# A minibinder against a Flavobacterium endonuclease

The binder covers a stretch of this Flavobacterium endonuclease where a helix, bearing aromatic and charged side chains, lies beside strands, a second helix and the N-terminal loop. All structures and binding changes here come from a computational model, and none has been observed.

Target: MFQTVGEHNYFVYILTNKSKSVLYIGFTTNLKDRLHFHQNQEAHSKSFTARYNCFYLIYWEHYTDVQLAIDRETQLKKWSRIKKDDLINKINPDWRFLNEEI

Starting binder, 81 residues: SEEDKKIVKKYKKTVKKIVEKYFKEYIKKNNGKLNEKKAFQYVQFKVYQFMDENEASAREQLVMAKLLEKFFAEAVKAFKQ

Structure prediction before any mutation:
């Protein structure tokens, strides 16, 4: 059966493009399925991730409390690029693409 | 919550239309056969596309994901009857 939405699996994540010049902050209840979508979008999609080729996962956090995840996503979207880079550098200093590891 | 109720009101009709349209399309493409996991992934993909095209907030995405599950379950039930 498919994953139950909104009960115990909330993810806040960061994608980048190949050159690591653009960051996308996302929220989902199913990280694996959401990444599959990002990577397989049609070339003509108007979405940010399709337009900037932001398909590569470099950071994620898991929450069991929905409000904490929503608050965190909001917080990360307000941060300067420098603050986001600092967070990524602490956890994933080589900026490895983590897509196959989840 | 009252915010969630507003989001349901805003998106319920559209998410239902997406689920119904693409569930039927999946069945047609698969010669009338239903694999529930694959059908769900096909329909979910289309809902994700709608979310991103509309720049849905995290709370909107959560509500739409719940609507997707509800309407998909209804479509499966209708198909099996």

The binder's helix 2 lies along target D33, R34 and F37, while helix 3 runs from target I70 and F27 toward F2, T4 and V5. Each round mutates the current lead, initially the starting binder, and is compared with it. Mutated positions always belong to the binder.

## The central patch and its flanks

What does F45->I + Y48->N + D52->V do in round 1?

Prediction: Binding is expected to suffer greatly. The smaller I45 and N48 keep target F37 but let go of target H36 and N40, and D33 and R34, respectively. V52 touches target R34 but cannot form aspartate's salt bridge. No single mutation can be blamed.

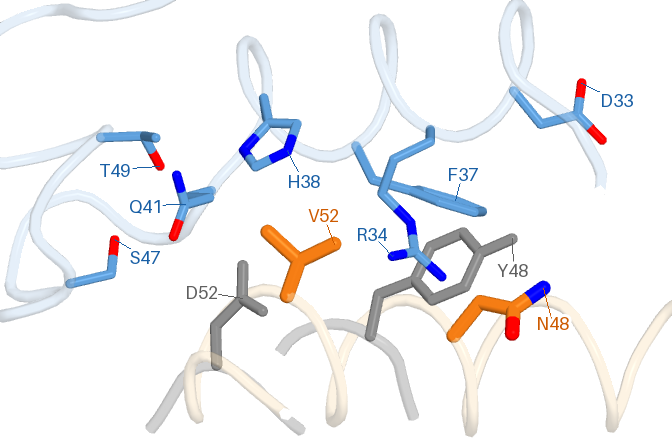
D52->V and Y48->N near target D33, R34 and F37, with old side chains gray, new ones orange and target residues blue. Dashes in these pictures mark polar contacts in a single prediction; a bond that most other predictions lack is treated as absent in the text.

How does E69->Y fare in round 2?

Prediction: Predicted binding is unchanged, and the lead stays. The ring extends the contact from target T4 and V5 to F2 and Q3, and the hydrogen bond moves from V5's backbone to Q3's. Broader coverage brings no evident benefit.

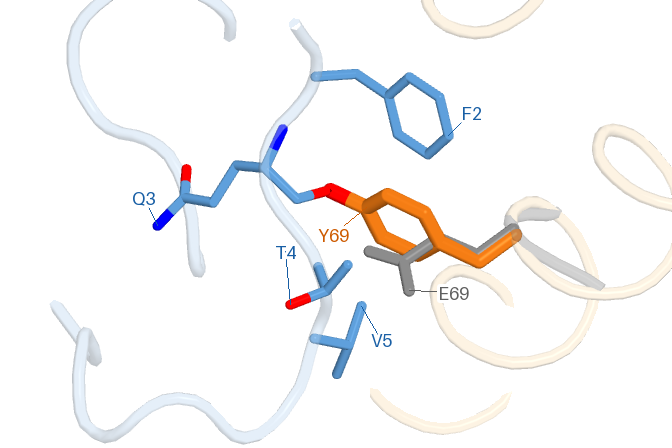
E69->Y beside target F2, Q3, T4 and V5.

Round 3 reverses a charge with R59->E. What follows?

Prediction: The effect is expected to be negligible. Glutamate loses the hydrogen bond to target Q67 but still rests against I70, suggesting that neither that bond nor the positive charge is essential.

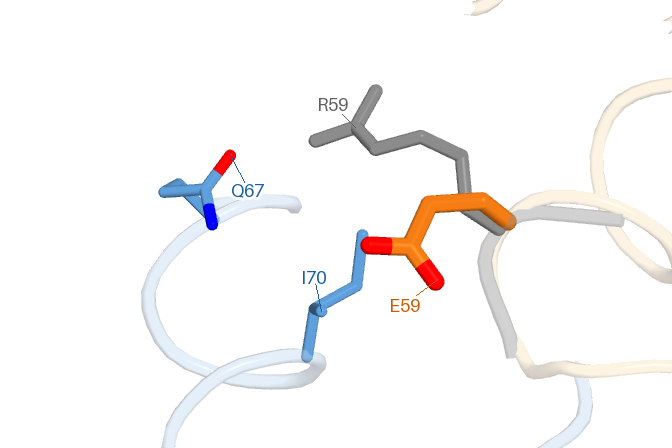
R59->E with target Q67 and I70.

What about Q44->E in round 4?

Prediction: This is predicted to destabilize the complex severely. Glutamine lies against target D33, whereas glutamate leaves it, plausibly because the negative charges repel. Binder Y48 also loses D33.

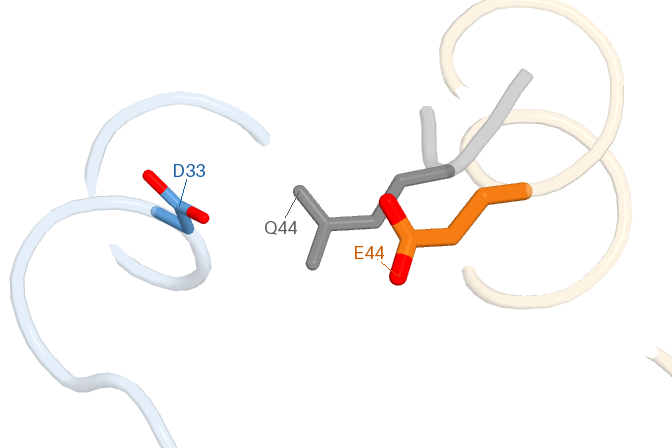
Q44->E next to target D33.

## Along helices 2 and 3

In round 5, what comes of Y48->F + A58->N + A65->G?

Prediction: The result is a predicted loss. F48 keeps tyrosine's partners, and N58 adds a hydrogen bond to target E73, but G65 gives up a faint touch on target V5 and T29. Other contacts with the target's N-terminal loop fade too. Glycine may loosen helix 3, though it is not tested alone.

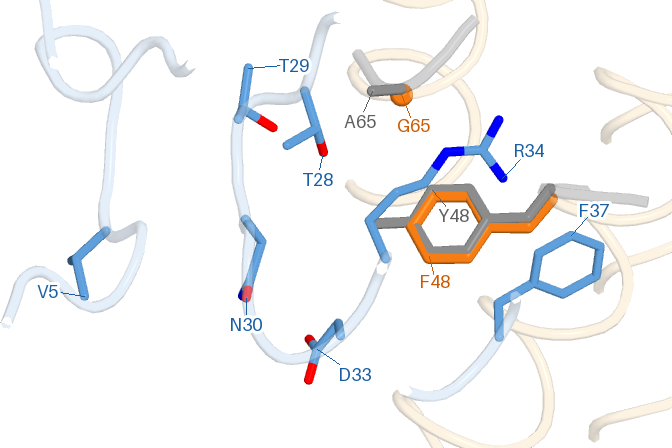
Y48->F and A65->G with target V5, T29, D33, R34 and F37.

Does Q44->R change anything in round 6?

Prediction: Modelled binding holds level, so the mutation is not kept. Arginine forms a salt bridge with target D33, while binder Y48 loses that residue, perhaps offsetting it. D33 appears to accept a neutral or positive neighbor here.

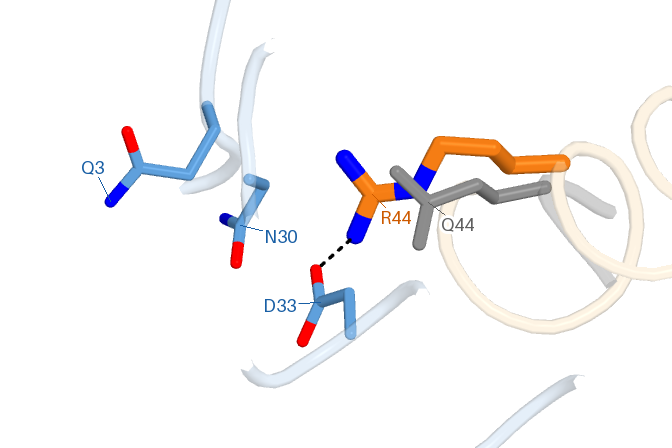
Q44->R with target Q3, N30 and D33.

Round 7 combines A58->R + Q61->S + E69->S. With what result?

Prediction: The predicted loss is large. In the lead, A58 meets target F27, Q61 grazes F27 and R34, and E69 holds T4 and V5. The mutant cannot be placed reliably on the target, so no new contacts explain the result.

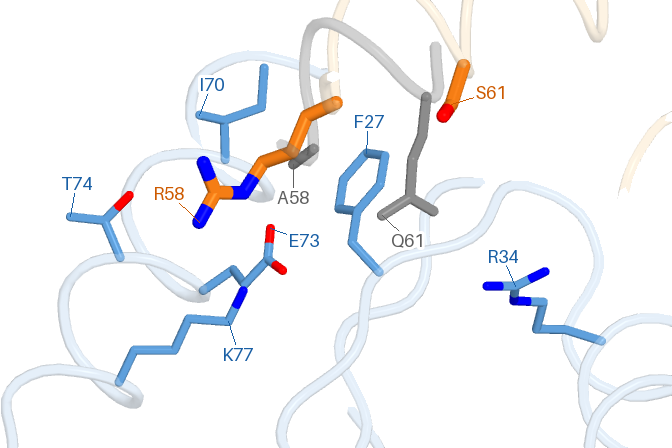
A58->R and Q61->S near target F27, R34, I70 and E73.

How does the complex respond to E36->P + Q61->M + F72->W in round 8?

Prediction: The trio is expected to hurt. M61 settles against target F27, but W72 loses phenylalanine's contact with target F2, as does binder F40. Position 36 is away from the target either way, though proline could disturb helix 2.

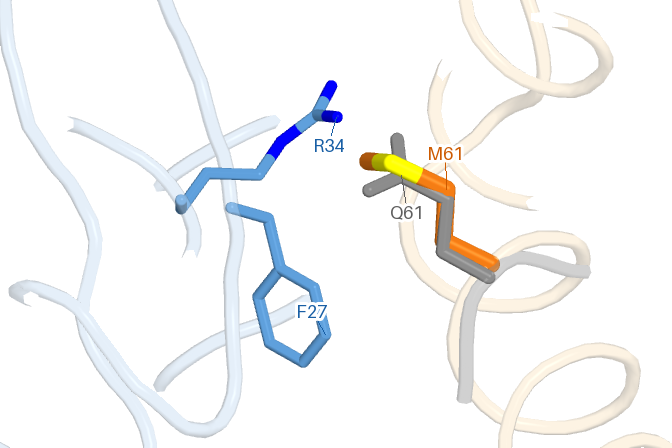
Q61->M beside target F27 and R34.

## Position 48 and the surrounding interface

What happens with Y48->H in round 9?

Prediction: Predicted binding is sharply reduced. Tyrosine spans target D33, R34 and F37, while histidine reaches only F37. Its smaller, more polar ring probably covers this patch poorly.

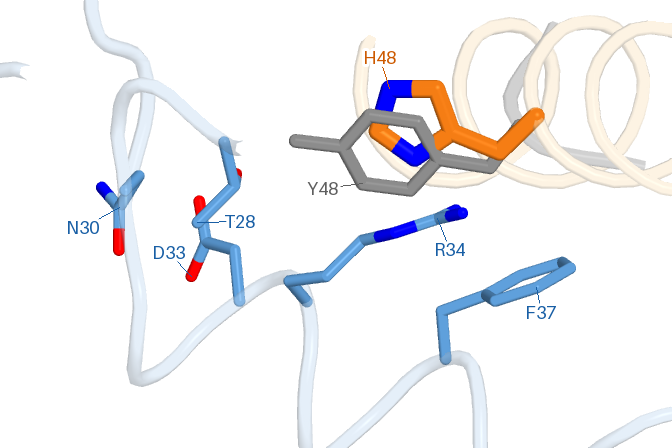
Y48->H facing target D33, R34 and F37.

And with Y48->F alone, in round 10?

Prediction: No real change is predicted, and tyrosine stays. Phenylalanine meets the same target residues, so the ring seems to matter more than the hydroxyl. Round 5's loss therefore probably involves its other mutations.

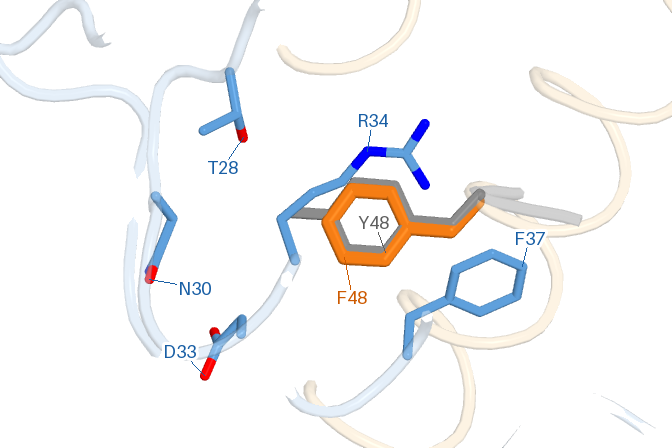
Y48->F facing target D33, R34 and F37.

Where does Y48->R + D52->S + A65->P lead in round 11?

Prediction: Computed binding is reduced. R48 forms a salt bridge with target D33 but leaves R34, and S52 trades its bridge to R34 for a hydrogen bond to target Q41. P65 makes no lasting contact and may strain its helix. The binder also moves, further blurring the cause.

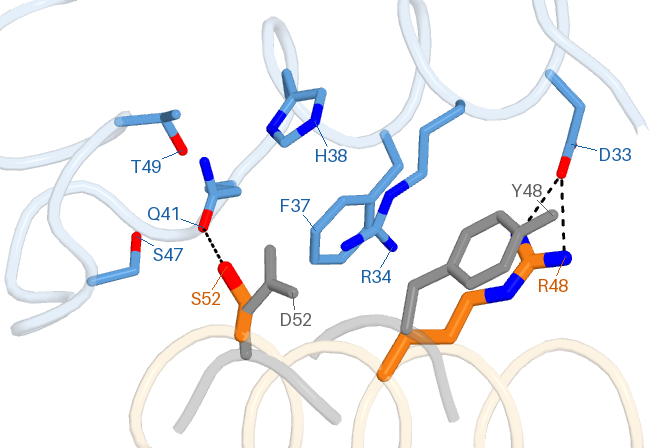
D52->S and Y48->R with target D33, R34, F37 and Q41.

What is the effect of F40->R + Q41->L + D52->W in round 12?

Prediction: Together they are predicted to destabilize the complex. R40 only skims target F2, where phenylalanine sat snugly, and L41 drops a marginal contact with target D33. W52 spreads over target D33, R34 and F37 without the salt bridge. The binder repositions, and its Q44 and Y48 lose D33.

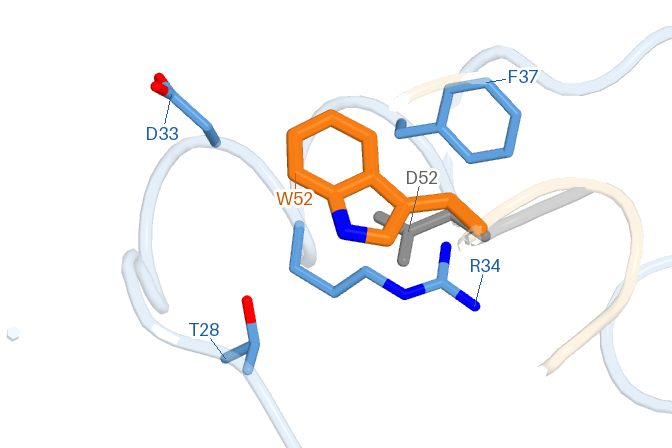
D52->W near target D33, R34 and F37, with the old binder overlaid on the new pose.

Round 13 introduces R59->G. How does it compare?

Prediction: It is expected to hurt. Glycine loses both target Q67 and I70. Since glutamate is tolerated, the likely cost is the missing contact with I70, a floppier helix, or both.

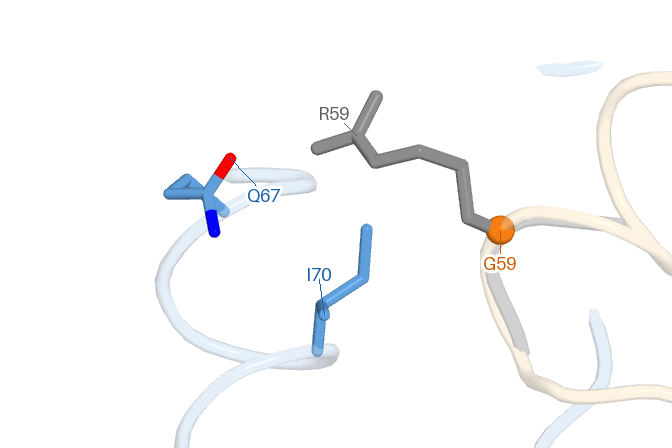
R59->G with target Q67 and I70.

What does K16->E + F45->L + Y48->D bring in round 14?

Prediction: A steep predicted loss follows. Binder K16 lies outside the interface, while the other mutations strip away the rings against target F37. The model finds no trustworthy arrangement, leaving the new contacts unknown.

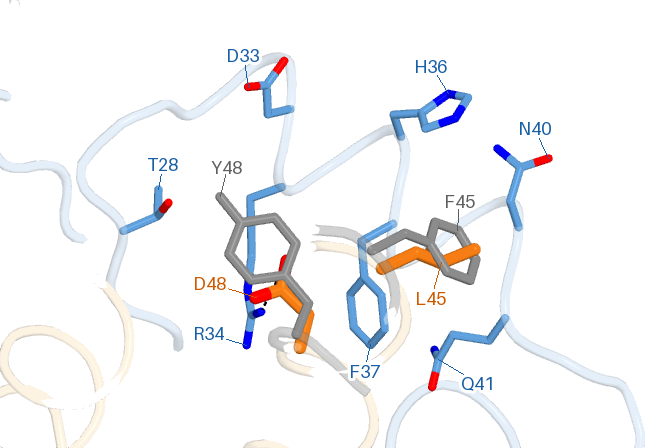
Y48->D and F45->L near target R34, H36, F37 and N40.

What does Y48->D do by itself, in round 15?

Prediction: Predicted binding is greatly reduced. Aspartate gains a salt bridge with target R34 and still touches F37, but leaves D33. Charge pairing apparently cannot replace the large ring, and this mutation could suffice to explain round 14.

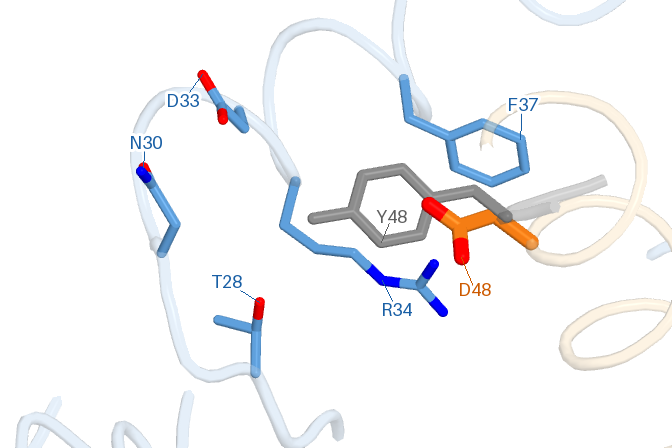
Y48->D facing target D33, R34 and F37.

## Helix 3 and the target's N-terminal loop

How does A65->T fare in round 16?

Prediction: It is expected to help, and it enters the current lead. Alanine brushes target V5 and T29, threonine only T29, and binder K66 and E69 lose their hold on the N-terminal loop. These contacts do not explain the gain.

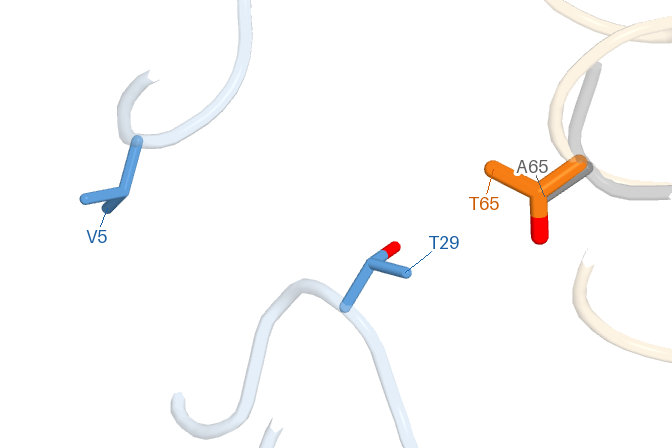
A65->T beside target V5 and T29.

With T65 in place, what does F45->N + A58->P + E69->L do in round 17?

Prediction: Predicted binding is improved, and all three mutations are carried forward. N45 keeps target F37 but releases H36 and N40. P58 extends from target F27 to I70 and E73, near the start of helix 3, where proline is more easily accommodated. L69 reaches target Q3 and T4, where glutamate had lost contact. Binder K46 also gains a salt bridge with target E42. Credit cannot be divided among the mutations.

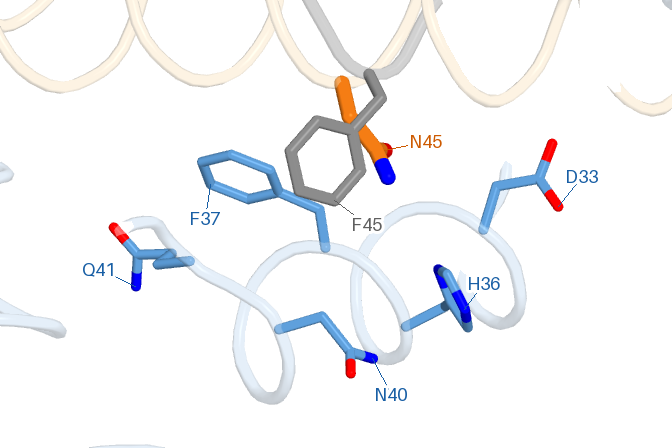
F45->N with target H36, F37 and N40.

## What this target wants

The best design carries F45->N + A58->P + A65->T + E69->L. It is predicted to bind far better than the start, with a confidently modelled interface.

Final binder: SEEDKKIVKKYKKTVKKIVEKYFKEYIKKNNGKLNEKKAFQYVQNKVYQFMDENEASPREQLVMTKLLLKFFAEAVKAFKQ

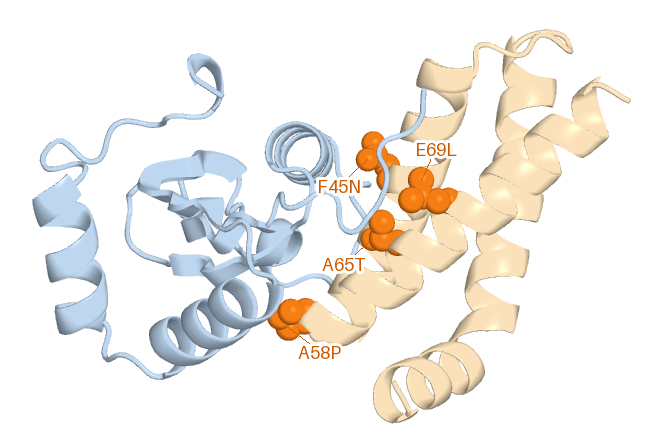
The final complex, with the target pale blue, the binder pale orange and the changed side chains as orange spheres.

The predictions favor tyrosine or phenylalanine at binder position 48, covering target D33, R34 and F37, and disfavor histidine or aspartate. Position 44, beside target D33, suits glutamine or arginine but not glutamate. Keeping D52 paired with target R34, and F40 and F72 against target F2, looks prudent, although these are only changed in combinations. Position 45 can do without a ring, at least alongside P58 and L69.

On helix 3, the predictions favor threonine at 65, which lies against target V5 in the final design, and a long side chain rather than glycine at 59. The largely nonpolar P58 and L69 belong to the best combination, meeting target F27 and I70, and Q3 and T4, respectively. Avoid trading the central aromatic ring for a salt bridge, or assuming that extra contact brings a predicted gain.